Student: The target is a rhodanese domain-containing protein from a Phycisphaerae bacterium: MVNIFTRFILLGSLMALFSGCGAGISDKSLSYISPSDAEVVWQEDNSSLLGPDLKTVLVDPRPTWAYRKMHIPQSINIPFGQLKTQVWRLDDVGTILVCGTTYNDSVAIAMSKTLLSMGFKDVKTVRGGLKGWEKAGKPMETLE

The starting design is a 64-residue minibinder: MEVLEPPIAKYKGKYYFLNPEGNVLPYTDSILADDDDLPLNLSDEEIEAIKRAFAEYQRRLAAQ

A model of the two together, with the target as the first chain:
């Protein structure tokens, strides 16, 4: 609770200063990352730069039933409709990688935009989602 | 019509996402699916029915 409010207030103020009105985040504000670059950023030691740990997480915004069928190993499922109640799972995260099902994924776009509007600074959307990930030859798993 | 996990609904065997801007968009959980830019093949009445289903679901949750 406190970390979310404190983080949101501080980041929101900075976002407002740089964004002017600071109200909406457009689709064109999104940062994209290839599956290969995402894996590099995600697999590197998150503490390598500054003594304190900087955590990178891979977020799957798809519904729970879709995540259970197939997902990237060690990704965390925060279904978009549950973001408000689960955003605490992103406390102390430096980089958030968002991975949907396919290219131009409406759920991944919505998640990334919402995270930016909440004041998270480093949000990257994985280009092609799970489809791009699998096409790059990277592993997937099931919880079923 | 079935609201599975908001804001995702299943209608006539297909999934739909109601985005924060109020638009009904197609959704897929399959990496074998074609381009997500495929046209939304629903009438205006069907789109409004989907929006009403989400609104009703949210009213029930707020009443709990």
């Amino acid at each position: 609770m406190v970390n979310i409010f404190t983080r949101f207030i501080l980041l929101g103020s900075l976002m407002a200063l740089f964004s002017g009105c600071g109200a909406g985040i457009s689709d064109k504000s999104l940062s994209y990352i290839s599956p290969s670059d995402a894996e590099v950023v995600w697999q590197e030691d998150n503490s390598s730069l500054l003594g304190p740990d900087l955590k990178t997480v891979l977020v799957d915004p798809r519904p729970t039933w879709a995540y259970r069928k197939m997902h990237i190993p060690q990704s965390i499922n925060i279904p978009f409709g549950q973001l408000k109640t689960q955003v605490w799972r992103l406390d102390d995260v430096g980089t958030i990688l968002v991975c949907g099902t396919t290219y131009n994924d409406s759920v991944a776009i919505a998640m990334s935009k919402t995270l930016l509007s909440m004041g998270f600074k480093d949000v990257k959307t994985v280009r092609g989602g799970l489809k791009g990930w699998e096409k790059a030859g990277k592993p997937m798993e099931t919880l079923e | 019509m079935e609201v599975l996990e908001p804001p995702i609904a299943k209608y006539k065997g297909k999934y739909y996402f109601l985005n924060p801007e109020g638009n009904v968009l197609p959704y897929t959980d399959s990496i074998l699916a074609d381009d997500d830019d495929l046209p939304l093949n629903l009438s205006d009445e069907e789109i409004e029915a989907i929006k009403r289903a989400f609104a009703e679901y949210q009213r029930r949750l707020a009443a709990q």

How does it sit?

Tutor: Every structure and binding outcome here comes from computation, not experiment. Binder F17 rests against target F80, S106, V107 and A110, and binder Y27 against target P63, W65 and V107. Binder I31 lies on a target helix at L130, K131 and E134, while binder E21 and D29 form salt bridges with target K113 and K69, respectively.

Student: If this design acquires F17Y and D36H, which way does binding move?

Tutor: Sharply downward, by prediction. Binder F17, on the third strand, covers a largely nonpolar patch, whereas loop residue D36 only grazes target N104. The variant has no reliable placement. Burying tyrosine's hydroxyl may be costly, but this step doesn't separate the mutations.

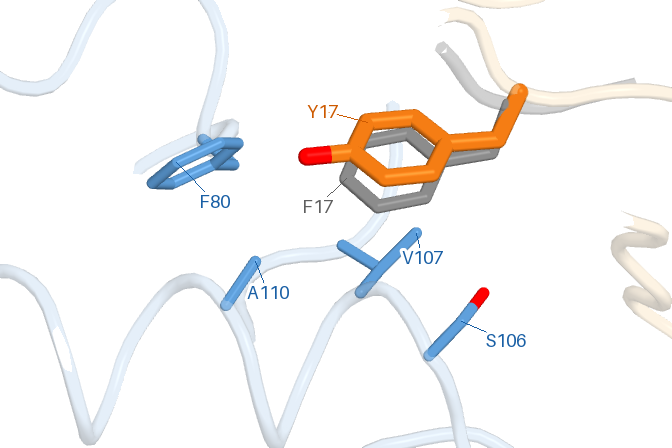
F17Y beside target F80, S106, V107 and A110, with the old side chain gray, the new one orange and target residues blue. Dashes in these pictures mark polar contacts in a single prediction; the text counts only contacts that most of the models share.

Student: Do D29N and I31D weaken the interaction?

Tutor: Yes, the predicted interaction weakens greatly, with no convincing binding arrangement. Both positions are in a binder loop. Asparagine lacks the charge that pairs with target K69, and aspartate puts a negative charge where isoleucine meets target L130 and E134. Either could hurt.

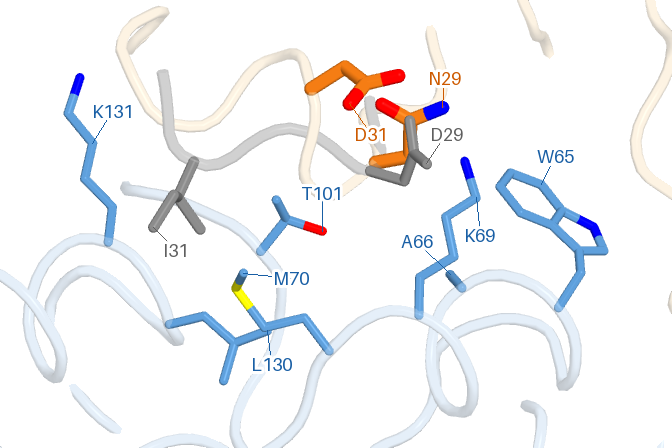
I31D and D29N laid onto the earlier pose, near target W65, K69, L130 and K131.

Student: Tell me what F17L and P20V do to affinity.

Tutor: They lower predicted affinity steeply, leaving the placement uncertain. Binder F17 and loop residue P20 both touch target F80 and A110. Their replacements stay hydrophobic, so the flat ring or proline's rigidity may be what is missed.

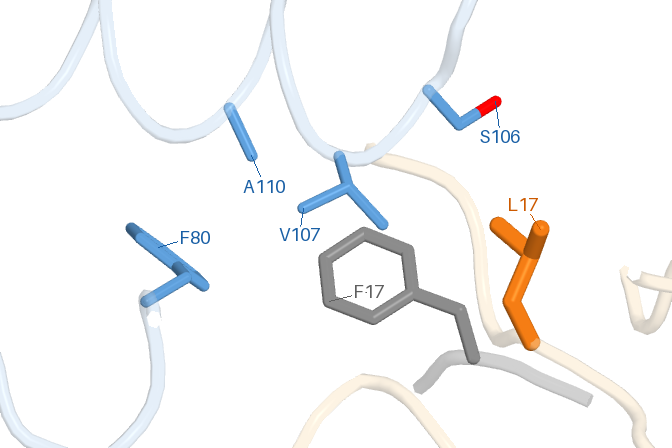
F17L beside target F80, S106, V107 and A110.

Student: Would I regret ordering Y27M with I31T?

Tutor: Probably; modelled binding gets far worse, and no clear fit emerges. Methionine removes the loop's aromatic ring from target P63, W65 and V107, while threonine offers target L130 less nonpolar surface. Both plausibly loosen the packing.

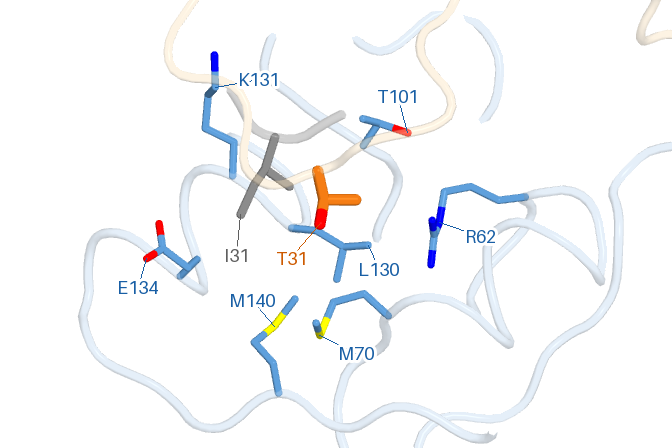
I31T near target M70, L130, K131 and E134.

Student: Suppose the design picks up L25F and I31S. Where does binding go?

Tutor: Far down, the prediction says, with no dependable pose. Binder L25, on the fourth strand, meets target S106, where phenylalanine might crowd. Serine at binder position 31 is probably too small and polar to replace isoleucine against the target helix.

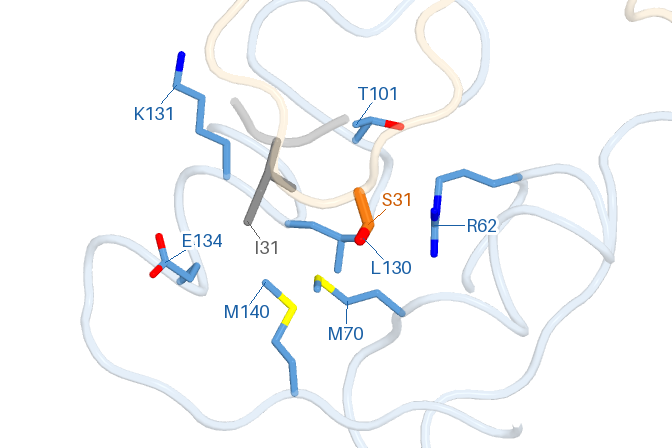
I31S laid onto the earlier pose, near target L130, K131 and E134.

Student: Do Y15E and A33K weaken binding?

Tutor: Yes, severely in the model, which cannot place the variant confidently. Binder Y15, on the third strand, leans on target W65, an aromatic pairing glutamate cannot reproduce. Binder A33's loop backbone hydrogen-bonds to target K131, so lysine there might bring like charges together.

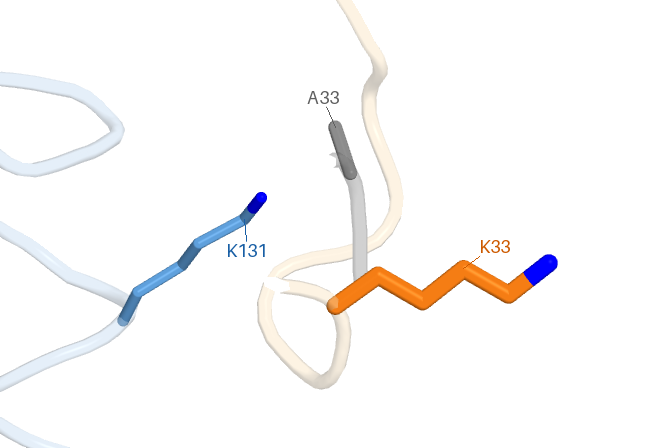
A33K beside target K131.

Student: What do E5R and D29L do to affinity?

Tutor: Computed affinity falls a long way, and the pose is unresolved. Binder E5, on the first strand, touches target P63, T64 and P79 and hydrogen-bonds to T64 and Q82. Arginine reverses its charge, while D29L removes target K69's salt-bridge partner. Either may contribute. The starting design remains the current lead.

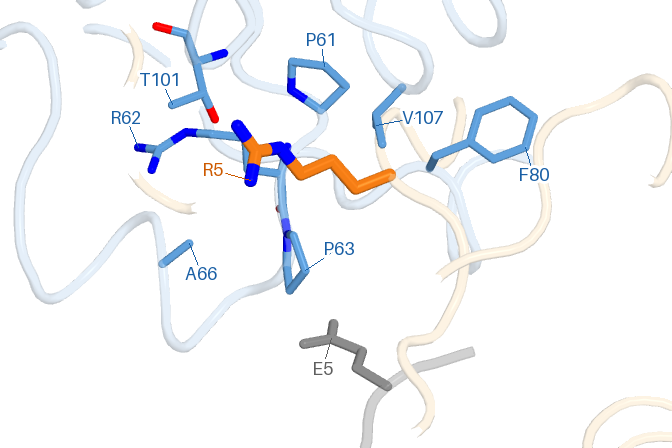
E5R laid onto the earlier pose, near target R62, P63 and F80.

Student: Are P6M and L32S mutations I'd regret ordering?

Tutor: No, predicted binding improves, and this becomes the current lead. Both sit in binder loops: position 6 only brushes target G81 before and after, and position 32 has no stable contact either way. Binder T28 gains packing against target T101, while binder E5 loses packing against target T64 and P79. These shifts don't clearly explain the gain.

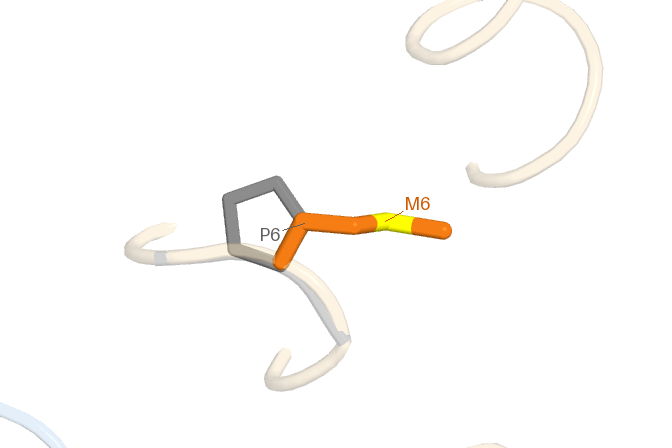
P6M, with no target residue close enough to draw.

Student: If the current lead acquires P7H and Q58R, which way does binding move?

Tutor: Upward, by prediction, and both are carried forward. Histidine in the binder loop rests on target F80, as proline does, and helix position 58 makes no lasting contact with either side chain. Histidine's ring may suit that aromatic neighbour, though its effect isn't isolated. The gain comes despite binder E5 losing its hydrogen bonds to the target.

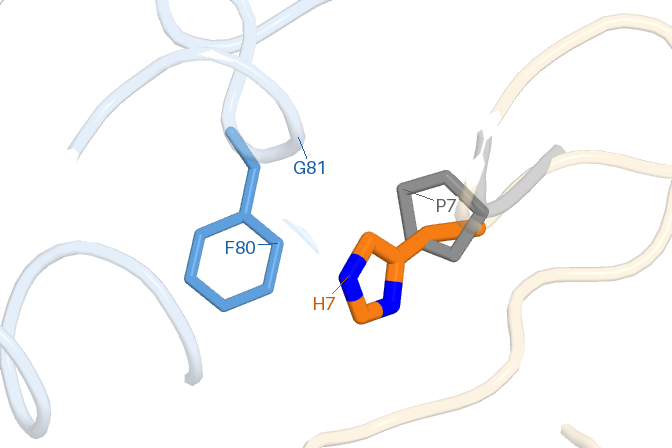
P7H beside target F80 and G81.

Student: Do M6P and A49R weaken the interaction?

Tutor: No, it is essentially unaffected in the model, and the current lead stays. Restoring proline removes a glancing touch with target G81, and binder helix position 49 has no steady contact either way. Binder D37 gains a hydrogen bond to target N104 without evident net benefit.

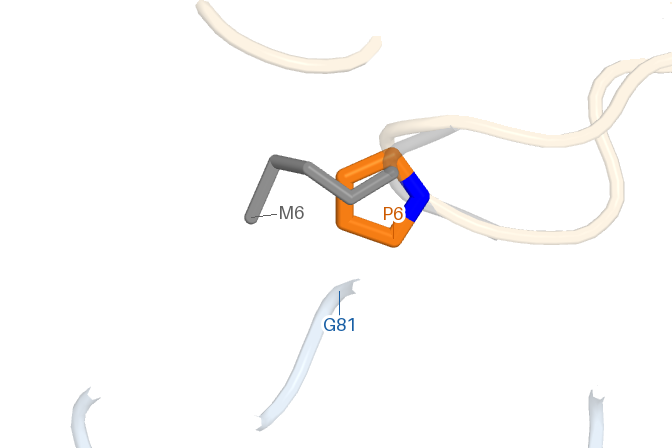
M6P near target G81.

Student: Tell me what E5P and S30L do to affinity.

Tutor: They greatly lower expected affinity, with no trustworthy pose. Binder E5 still touches target P63, and loop residue S30 skims target T101. Proline could distort the first strand, or leucine could be too bulky for the loop.

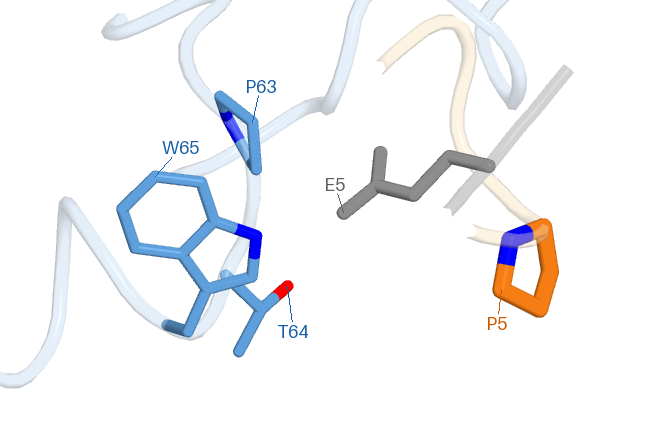
E5P laid onto the earlier pose, near target P63, T64 and W65.

Student: Would I regret ordering Y15W with I31S?

Tutor: Probably; predicted binding is far worse and the fit uncertain. In the current lead, I31 contacts target M70, L130, K131 and E134, packing that serine would likely give up. Tryptophan keeps binder position 15 aromatic but may fit poorly against target W65.

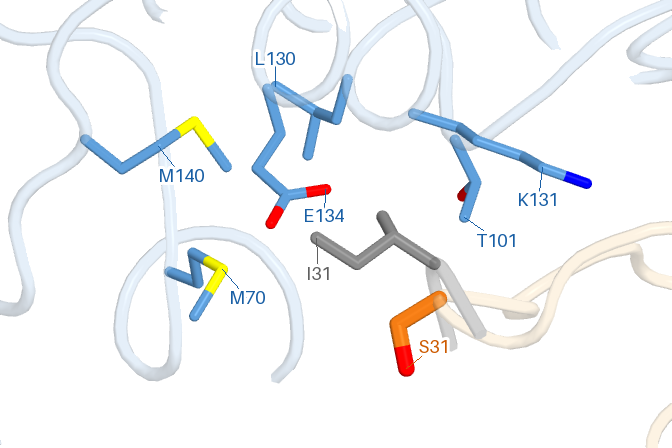
I31S laid onto the earlier pose, near target M70, L130, K131 and E134.

Student: Imagine adding E5D and F17Y. Where does binding head?

Tutor: Steeply down in the model, without a settled pose. Aspartate shortens the binder's reach toward target P63, and tyrosine again brings a hydroxyl to the patch around target F80 and V107. That repetition casts suspicion on F17Y, without isolating it.

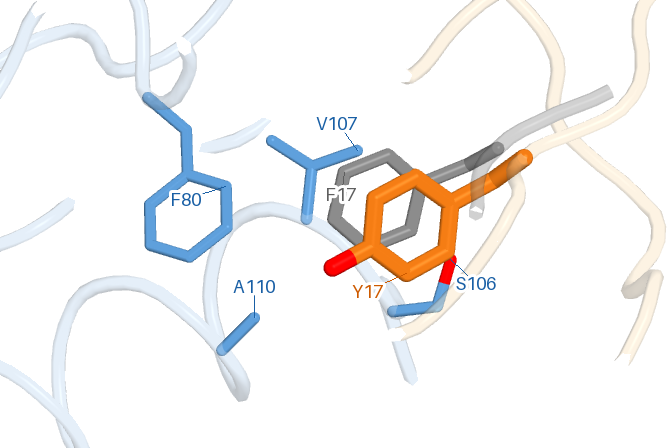
F17Y beside target F80, S106, V107 and A110.

Student: Do H7F and T28V weaken binding?

Tutor: No, computed binding is about level, so neither is kept. Phenylalanine touches target G81 as well as F80. Valine preserves the binder loop's backbone hydrogen bond and packing with target T101, and adds target T102. Binder D29 loses its salt bridge to target K69, perhaps offsetting the extra packing.

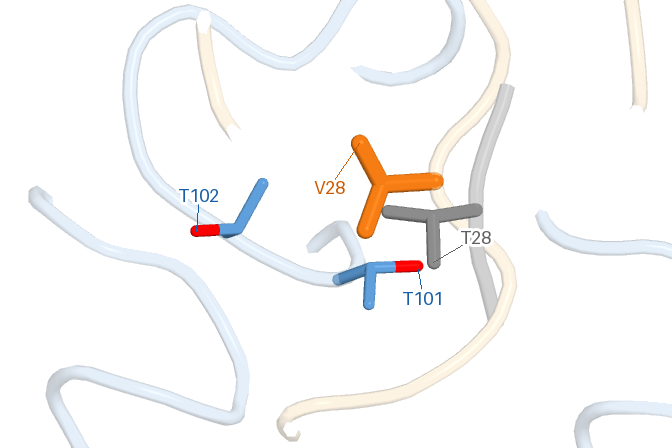
T28V beside target T101 and T102.

Student: What do P39I and A49R do to affinity?

Tutor: They raise predicted affinity, and both join the current lead. Neither binder position, 39 in a loop or 49 in the helix, holds a target contact before or after, and a salt bridge between binder D36 and target K131 disappears. The contacts don't explain this improvement.

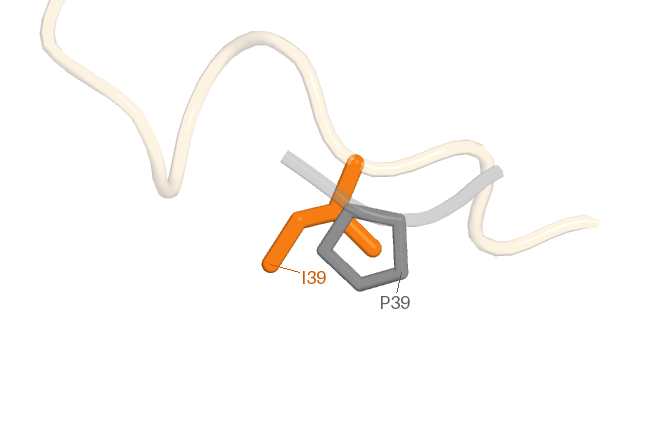
P39I, with no target residue close enough to draw.

Student: Is I8V with F17L an order I'd regret?

Tutor: Probably; modelled binding drops heavily, with no reliable arrangement. Binder I8, on the second strand, meets target P63, and binder F17 covers the patch at target F80. Both replacements are smaller and may leave those surfaces poorly covered.

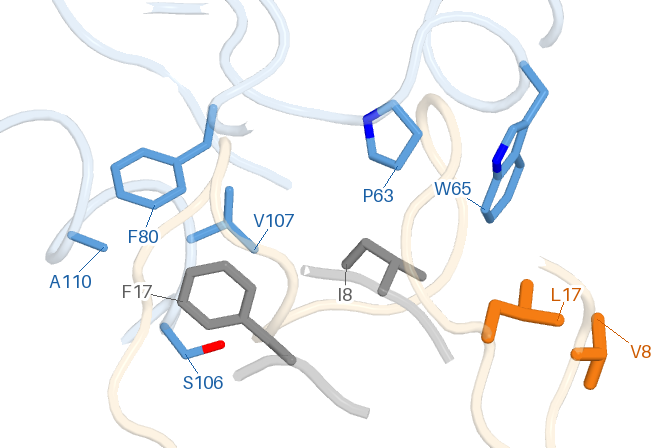
F17L and I8V laid onto the earlier pose, near target P63, F80, V107 and A110.

Student: If the current lead takes T28V and S30D, which way does binding go?

Tutor: Far downward, by prediction. The binder shifts, and its position 28 loses both packing and the backbone hydrogen bond with target T101, which position 30 still only grazes. Binder E21's salt bridge to target K113 and binder P26's backbone hydrogen bond to target S106 also go. Valine holds its contacts alongside H7F, so aspartate or the combination may be responsible.

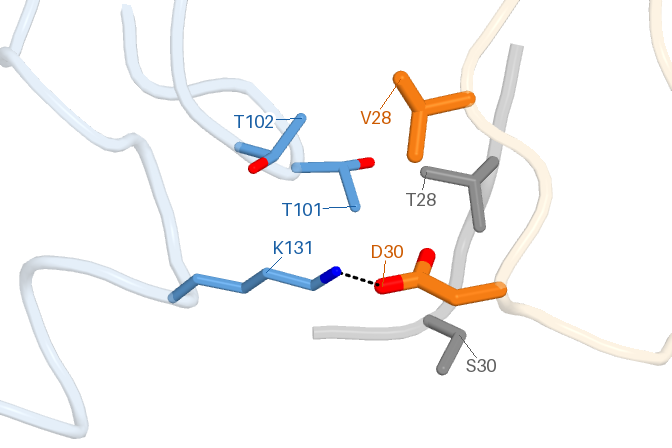
T28V and S30D near target T101, T102 and K131.

Student: Do E5M and I31Y weaken the interaction?

Tutor: Yes, it is predicted to be far weaker, with no clear placement. Methionine removes the charge beside target P63, and tyrosine may be too large for isoleucine's place against target L130, K131 and E134.

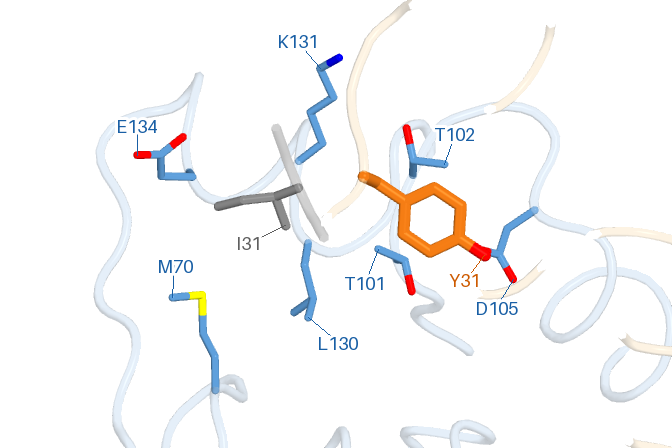
I31Y laid onto the earlier pose, near target M70, L130, K131 and E134.

Student: Tell me what K14R and S30D do to affinity.

Tutor: They leave expected affinity about unchanged, and the current lead stands. Binder position 14, on the third strand, has no steady contact either way, and aspartate brushes target T101 as serine does. S30D is tolerated here, suggesting that its trouble alongside T28V comes from changing both loop positions together.

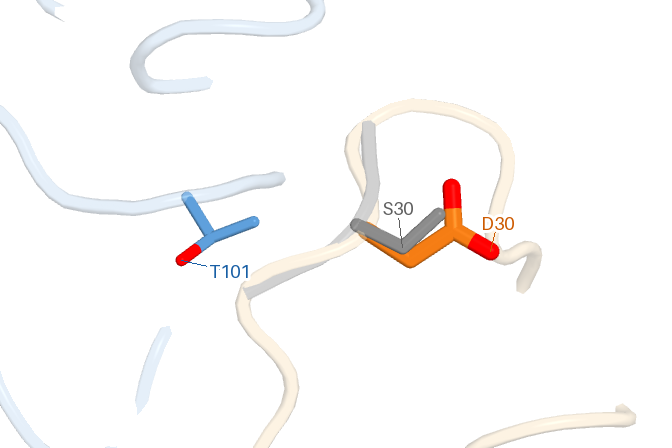
S30D beside target T101.

Student: Which design comes out best overall?

Tutor: The one carrying P6M, P7H, L32S, P39I, A49R and Q58R, predicted to bind far better than the start, with a confidently modelled interface: MEVLEMHIAKYKGKYYFLNPEGNVLPYTDSISADDDDLILNLSDEEIERIKRAFAEYRRRLAAQ

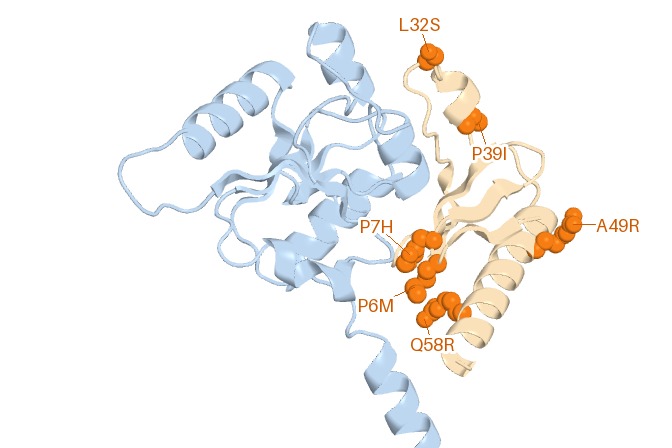
The final complex, with the target pale blue, the binder pale orange and side chains that differ from the start as orange spheres.

Student: So what does this target want from a binder?

Tutor: The predictions favor keeping the binder's aromatic and hydrophobic contacts: F17 on target F80, S106, V107 and A110; Y15 on target W65; Y27 and I8 on target P63; L25 on target S106; and I31 on target L130, K131 and E134. Target F80 also meets binder P20 and accepts histidine or phenylalanine at binder position 7. Around these, the best design retains E5 beside target P63, acidic E21 and D29 opposite target K113 and K69, and backbone hydrogen bonds from binder P26, T28 and A33 to target S106, T101 and K131.

They disfavor variants with tyrosine or leucine at binder position 17, polar or bulky replacements for I31, substitutions at E5 or D29, or T28V together with S30D. Every step pairs mutations, so these individual preferences remain inferences. The predicted gains come from changes at the edge of the interface or away from it, with the central packing preserved.